Engineer: The target is a BFD-like [2Fe-2S]-binding domain-containing protein from Planctomycetota, possibly just one domain of it: MKPDDNLCLCFHVSRRKVEQFIRVEQPRRASELSQCFGAGTGCGWCRPFLQRLFDSSQPDSESLPEPERYQSDRQDYRQQQSGER

The starting design is a 70-residue minibinder: QNQYSMNYTKSSMLLDKLRDKLMMLAPAKGGFKNLSRSDIEDFIKDLEKLDPKHPAVQRNIAFYRAKLAQ

Structure prediction before any mutation:
């Protein structure tokens, strides 16, 4: 996942904006990342990845999935959340 | 029609660009929690200039309107 790729797909919040928010605002809890333009408040798929960036000493070096895999896995996640069929 | 497609793409680019304004303003006020109601209202007005059919634009507007109701 590159800096301009969207980490939150519901609100279209880029990885770059999340990393910038962490650096500048220095949030005390991962839940404060919701102030980063609503990140993590939609479908919930990105919350584990937001937590990973929040916990990291070097967020820009964190290995996150490539956009195609990330989007595909999110779609599967959303189907599981909306239906137990 | 290219006009519809250009408006959707332009809204996606402008959404990310509009955030730069708040990314600069919030630190000067001591954090995002200190953004005034007027700052949030101005951001919503900018969002409302984007494509109203864009799902992320809709979610961003709803999110910030909910913050004003708090």
């Amino acid at each position: 996942m590159k800096p301009d790729d969207n980490l939150c797909l519901c609100f279209h919040v880029s990885r770059r904006k999340v990393e910038q928010f962490i650096r500048v605002e220095q949030p005390r809890r991962a839940s404060e990342l919701s102030q980063c333009f609503g990140a993590g408040t939609g479908c919930g798929w990105c919350r584990p990845f937001l937590q990973r960036l929040f916990d990291s000493s070097q967020p820009d070096s964190e290995s996150l999935p490539e956009p195609e895999r990330y989007q595909s896995d999110r779609q599967d996640y959303r189907q599981q959340q909306s239906g137990e069929r | 029609q290219n006009q519809y497609s250009m408006n959707y793409t332009k809204s996606s680019m402008l959404l990310d660009k509009l955030r730069d304004k708040l990314m600069m303003l919030a630190p000067a006020k001591g954090g995002f929690k200190n953004l005034s109601r007027s700052d949030i209202e101005d951001f919503i007005k900018d969002l409302e200039k984007l494509d109203p059919k864009h799902p992320a634009v809709q979610r961003n507007i709803a999110f910030y309107r909910a913050k004003l109701a708090q």

Where do they meet?

Analyst: The structures and binding outcomes here are all computed predictions, and none is measured. The site on the target includes a loop from Cys10 to Ser14, a helix carrying Lys17, Gln20, Phe21, Val24 and Glu25, and a second loop holding Phe37 and Gly38. The binder's first helix lies along the target helix, its third faces Phe11 and His12, and side chains from all three of its helices gather around Phe37.

Engineer: The first trial is R19Y+P27V, both in the binder's first helix. How does that affect the thermodynamic favourability of binding?

Analyst: It is predicted to go up, and this becomes the working design. Tyr19 keeps the arginine's contacts with target Val13, Lys17 and Phe37 and its hydrogen bond to the Phe11 backbone, though not the one to His12. Val27 rests against target Val24, as the proline did. Elsewhere, binder Tyr64 gains a hydrogen bond to the Phe37 backbone. Removing a positive charge beside Lys17 may help, as may removing a proline from a helix, but the two effects cannot be separated.

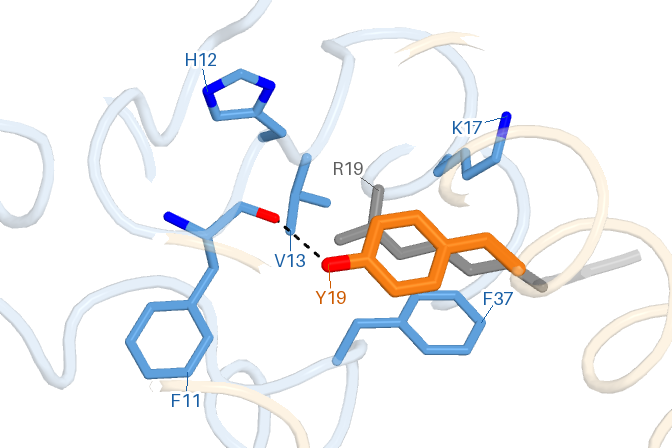
R19Y beside target Phe11, His12, Val13, Lys17 and Phe37, with the old side chain gray, the new one orange and the target's residues blue. Only one of the repeated predictions is pictured each time, with dashes for its possible hydrogen bonds; the text counts only contacts that most of the models share.

Engineer: What is the expected effect of M23W, in the same helix?

Analyst: It is expected to diminish binding greatly, so Met23 stays. The methionine lies among target Lys17, Gln20, Phe21 and Phe37. Tryptophan loses Lys17, and binder Val27 comes away from target Val24. I infer that a flexible chain fits this space better than a broad, rigid ring.

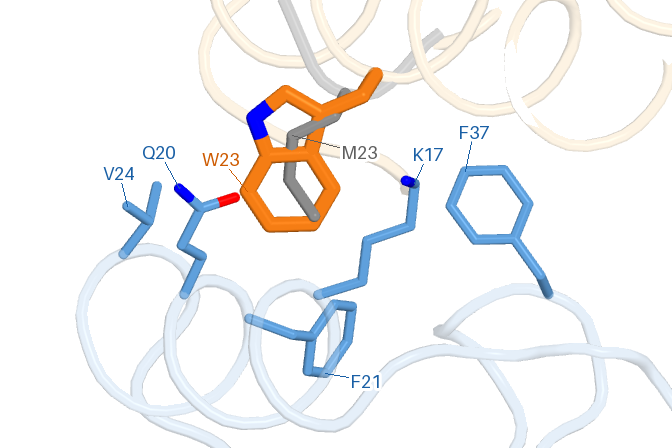
M23W with target Lys17, Gln20, Phe21, Val24 and Phe37.

Engineer: Relative to the working design, is Y19Q a tighter or a looser binder?

Analyst: Tighter, by prediction, and Gln19 is carried forward. It gives up the tyrosine's contact with target Val13 but hydrogen-bonds to the backbone of both Phe11 and His12, while still lying against Lys17 and Phe37. Binder Asp20 also gains a salt bridge to target Arg16. A slim, neutral amide probably suits the spot because it reaches the loop backbone without bringing arginine's charge near Lys17.

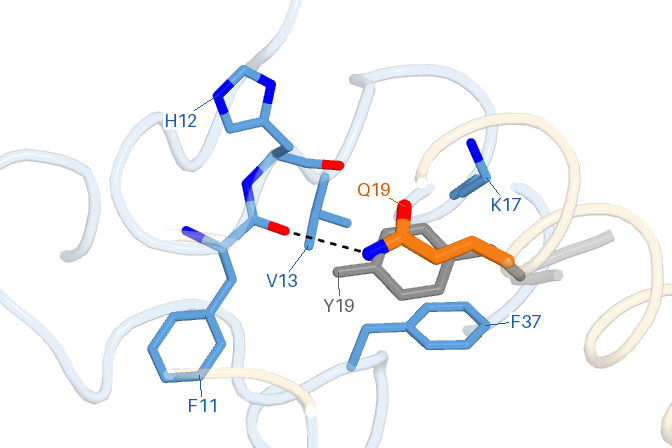
Y19Q with target Phe11, His12, Val13, Lys17 and Phe37.

Engineer: Is binding better after P55V, in the third helix?

Analyst: No, predicted binding is about unchanged, and the working design keeps Pro55. The proline only grazes target Cys10, and valine makes no lasting contact at all. Binder Arg59 loses its hydrogen bond to the Cys10 backbone, at no apparent cost.

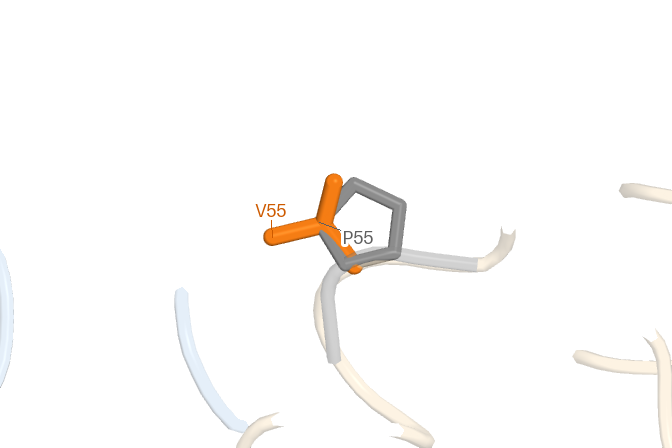
P55V, with no target residue near enough to be drawn.

Engineer: Consider R59W, a turn further along. Does it raise, lower or preserve binding?

Analyst: It lowers predicted binding, so Arg59 remains. The arginine lies against target Cys10 and Phe11 and bonds to the Cys10 backbone, although it sits near the like charge of target Arg78. Tryptophan leaves Cys10 and settles against Phe11, Phe37, Gly38 and Thr41. Meanwhile the binder's first helix loses the Leu15 and Gln19 contacts with target His12 and the Asp20 salt bridge to Arg16. The ring seems to win its new contacts by shifting the binder.

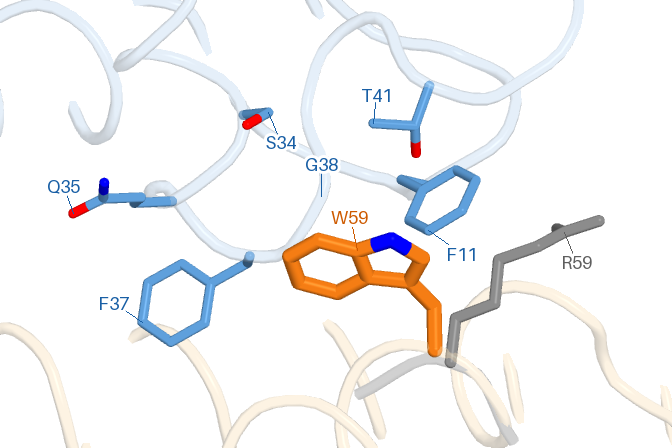
R59W, with the old binder laid onto the new pose, near target Phe11, Phe37, Gly38 and Thr41.

Engineer: Does R59Y+N60M hurt or help?

Analyst: It hurts badly in the prediction, and neither substitution is kept. Tyr59 still touches target Cys10 and Phe11, and Met60 lies against Phe11 and Phe37, but the hydrogen bonds that Arg59 and Asn60 made to that loop's backbone are gone. Covering backbone groups without a polar partner could be costly, though either substitution might be responsible.

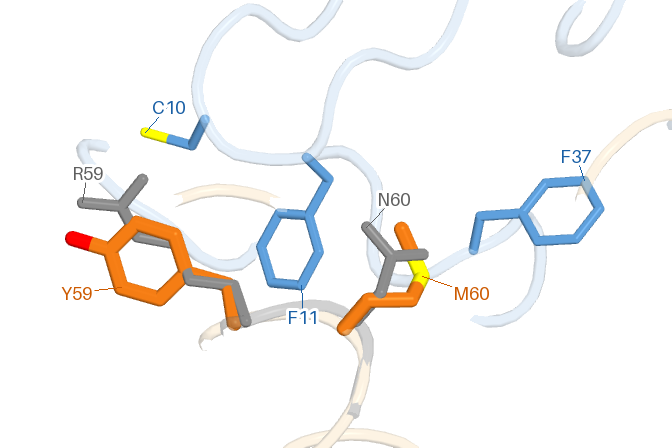
R59Y+N60M with target Cys10, Phe11 and Phe37.

Engineer: How does L22I+F63L, in the first and third helices, affect the favourability of binding?

Analyst: The computed favourability goes down sharply, and the working design stands. Ile22 touches target Phe37, as the leucine did. Leu63 trades the phenylalanine's contact with target Gly38 for Gln35 and Phe37, and binder Gln19 loses its hydrogen bonds to the loop backbone. A flat ring may cover a glycine better than a branched chain can, but this pair does not isolate that.

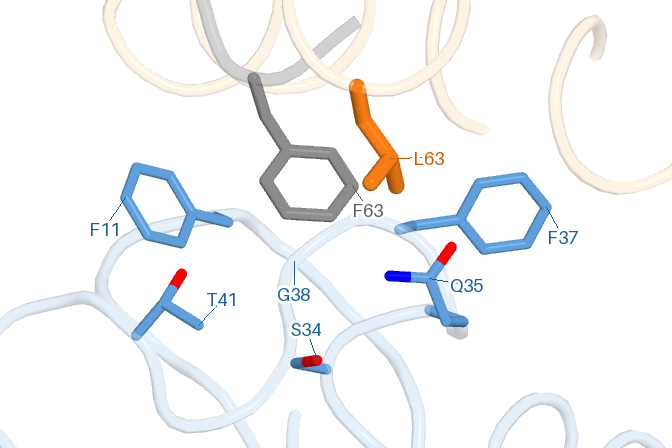
F63L with target Phe11, Gln35, Phe37 and Gly38.

Engineer: What effect should I expect from M23Y+N60E?

Analyst: Expect much weaker binding, so both are dropped. Tyr23 adds a hydrogen bond to the target's Gln20 backbone and touches Phe21, but loses Lys17, as tryptophan did. Glu60 replaces the asparagine's bond to the Phe11 backbone with contacts on Phe11 and Phe37, an unwelcoming setting for a carboxylate. Binder Tyr64 and Lys67 also lose their hydrogen bonds to target Phe37 and Gln35. Either substitution could account for the fall.

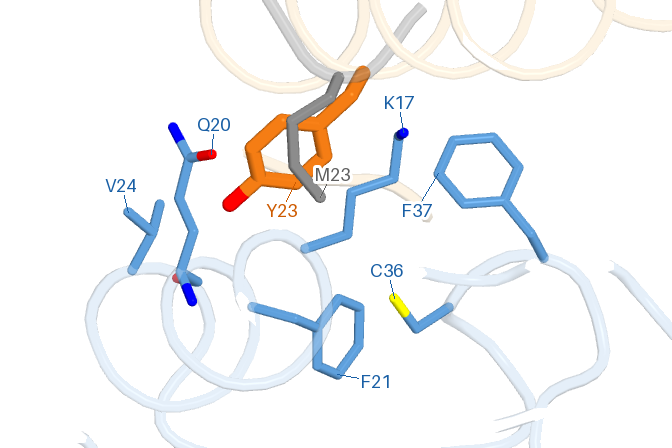
M23Y with target Lys17, Gln20, Phe21 and Phe37.

Engineer: Is S12H+L22Y, both in the first helix, tighter or looser than the working design?

Analyst: It is modelled as looser and is set aside. Binder Ser12 hardly reaches the target's His12, whereas the new histidine lies against it and forms a hydrogen bond involving backbone. Tyr22 keeps the leucine's contact with target Phe37. These contacts do not explain the decline, although crowding by the larger tyrosine is possible.

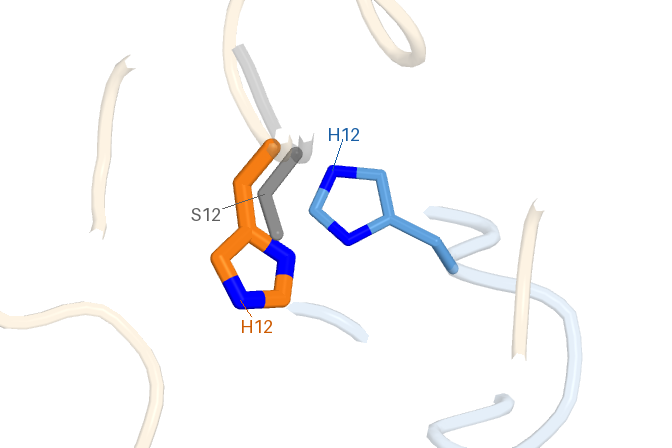
S12H in the binder, next to the target's His12.

Engineer: Is binding better after Q19T+M23Y?

Analyst: No, it is predicted to be far worse, so Gln19 and Met23 stay. The shorter Thr19 hydrogen-bonds to target Lys17 instead of the Phe11 and His12 backbone. Tyr23 again bonds to the target's Gln20 backbone and leaves Lys17, and binder Asp16 loses its salt bridge to that lysine. Every ring tried at position 23 accompanies a large drop, although tyrosine never appears alone.

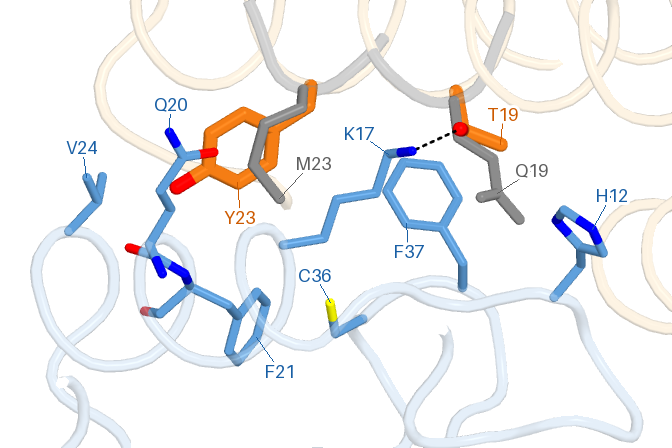
Q19T+M23Y with target His12, Lys17, Gln20, Phe21 and Phe37.

Engineer: Consider Q19W by itself. Does it raise, lower or preserve binding?

Analyst: It lowers predicted binding severely and is not adopted. The glutamine bonds to the target's loop backbone while fitting against Lys17 and Phe37. With tryptophan, the binder has no reliable placement, so I cannot describe new contacts. Since tyrosine is accommodated here, the larger double ring may simply exceed the room available.

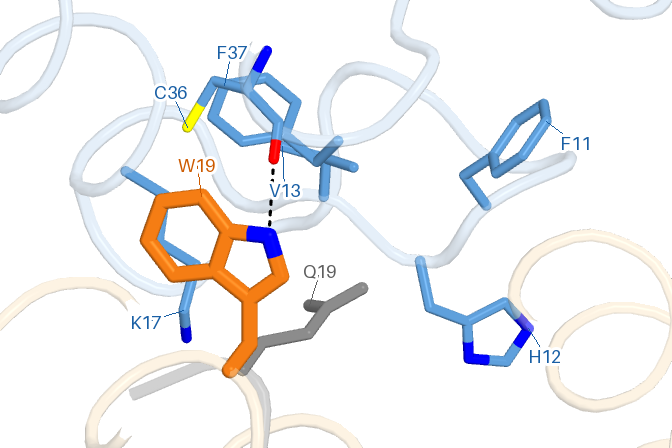
Q19W in an uncertain placement near target Phe11, His12, Val13, Lys17 and Phe37.

Engineer: Does D20W+N60V hurt or help?

Analyst: It is predicted to help, and both substitutions enter the working design. Binder Asp20 formed salt bridges with target Arg16 and Lys17, whereas Trp20 lies against those residues and Gln20. Exposed salt bridges often contribute little, and an indole can cover the long stems of such side chains. Val60 exchanges the asparagine's backbone hydrogen bond for nonpolar contact with target Phe11. Binder Gln19 also loses its bond to His12, so packing appears to outweigh the lost polar contacts, though I cannot credit either substitution alone.

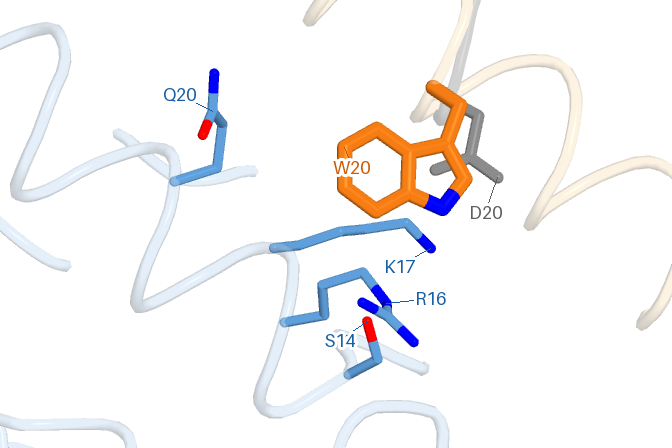
D20W with target Ser14, Arg16, Lys17 and Gln20.

Engineer: How does L22V affect the favourability of binding?

Analyst: It is essentially unaffected in the prediction, and Leu22 is retained. Valine still reaches target Phe37, so a smaller aliphatic side chain seems sufficient. That also makes F63L the likelier cause of the drop with L22I+F63L, although isoleucine is untested alone.

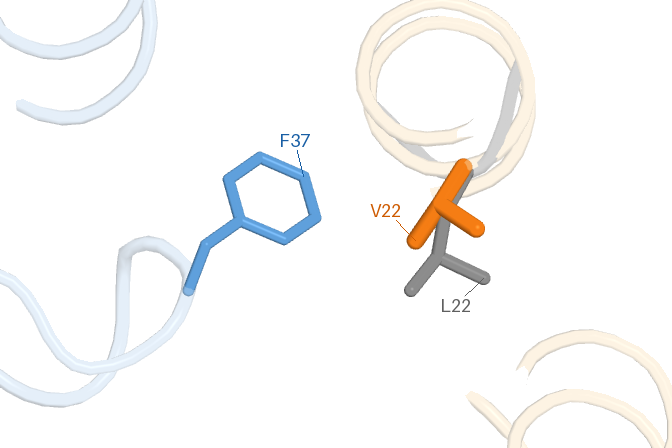
L22V beside target Phe37.

Engineer: What is the expected effect of Y64W, in the third helix?

Analyst: It is expected to diminish binding substantially, so Tyr64 stays. The tyrosine both lies against target Phe37 and hydrogen-bonds to its backbone. Tryptophan keeps the contact but loses the bond, which suggests that the hydroxyl's position matters, the extra bulk fits poorly, or both.

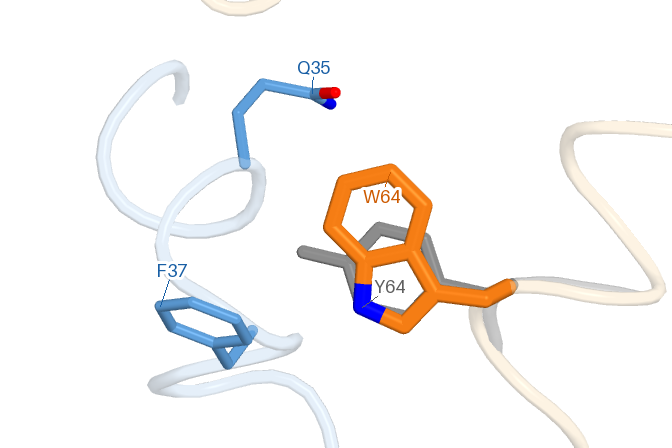
Y64W with target Gln35 and Phe37.

Engineer: Is A56D+V60F, in that same helix, tighter or looser?

Analyst: Much looser, as modelled, and neither is carried forward. Ala56 sits against target Phe11 and His12, while Asp56 gains a hydrogen bond to His12 but loses Phe11. Phe60 extends beyond the valine's Phe11 contact to Phe37, and binder Tyr64 loses its backbone bond there. Larger side chains may be prying the helix away. Methionine, glutamate and phenylalanine at position 60 all reach Phe37 and all accompany large drops, but always with a second substitution.

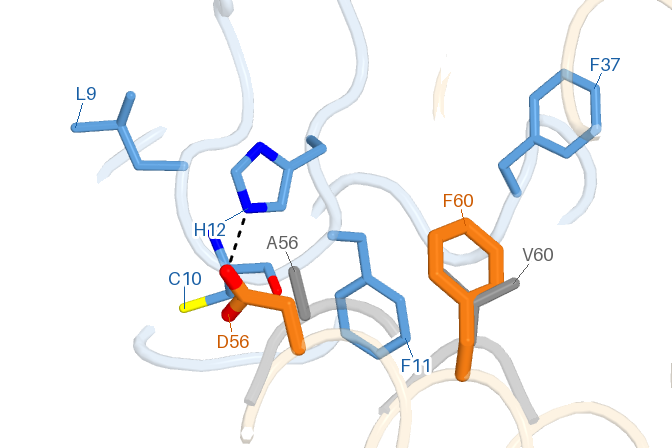
A56D+V60F with target Cys10, Phe11, His12 and Phe37.

Engineer: Is binding better after F43Y, in the second helix?

Analyst: No, the prediction is far worse, and Phe43 remains. Both rings touch target Phe37, and binder Trp20 loses its contact with target Gln20. That small difference hardly explains such a fall. The added hydroxyl may be buried in the nonpolar cluster without a partner.

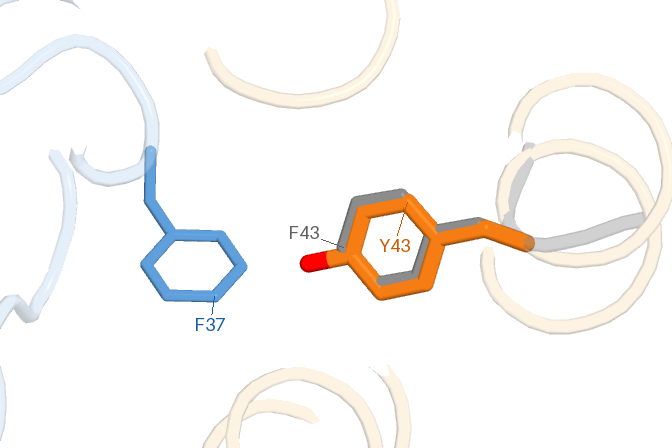
F43Y beside target Phe37.

Engineer: Consider K33R, in the loop after the first helix. Does it raise, lower or preserve binding?

Analyst: It roughly preserves predicted binding, and the working design keeps Lys33. The lysine only brushes target Glu25, while arginine forms a salt bridge with it. At this edge of the interface, water probably competes well enough to cancel the benefit.

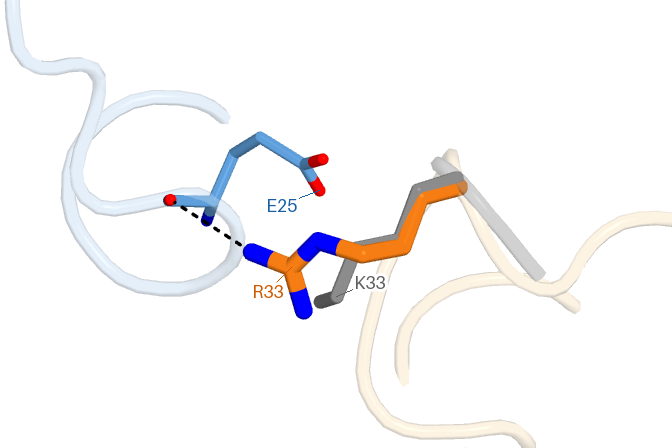
K33R beside target Glu25.

Engineer: Does V27M+A56F hurt or help?

Analyst: It is predicted to hurt a great deal, and both are discarded. Met27 keeps the valine's contact with target Val24 and adds Gln20. Phe56 touches target His12 but loses Phe11, as aspartate did. That suggests little room at position 56, though neither replacement is tested alone.

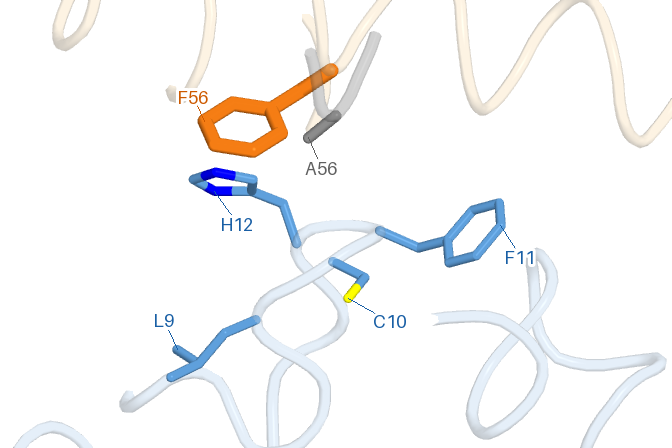
A56F with target Leu9, Cys10, Phe11 and His12.

Engineer: Which design comes out best overall?

Analyst: The one carrying R19Q+D20W+P27V+N60V. It is predicted to bind far better than the start, with a confidently modelled interface. Its sequence is: QNQYSMNYTKSSMLLDKLQWKLMMLAVAKGGFKNLSRSDIEDFIKDLEKLDPKHPAVQRVIAFYRAKLAQ

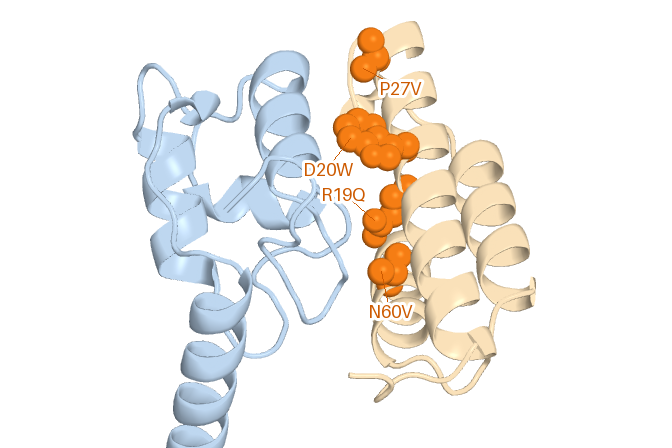
The whole final complex, with the target pale blue, the binder pale orange and the side chains that differ from the start as orange spheres.

Engineer: What does this target want from a binder?

Analyst: The predictions favor a close, mostly nonpolar fit around target Phe37, supplied by binder Leu22 or Val22, a flexible Met23, Phe32, Phe43 and Tyr64, which also bonds to the backbone. At the target's Cys10 to His12 loop, they favor a slim, neutral hydrogen-bonding side chain such as Gln19, together with Arg59. Small Ala56 and Val60 against Phe11, Phe63 over Gly38, Val27 against Val24, and Trp20 across Arg16, Lys17 and Gln20 complete the favored set, though the evidence for each comes from paired substitutions.

They argue against tryptophan at binder positions 19, 23, 59 and 64, a hydroxyl on the ring at 43 and, less certainly, bulky or acidic residues at 56 and 60. The substitutions at peripheral positions 33 and 55 make little difference. An added hydrogen bond or salt bridge is no guarantee of better predicted binding, and preserving the fit against target Phe11, Lys17 and Phe37 appears to matter more.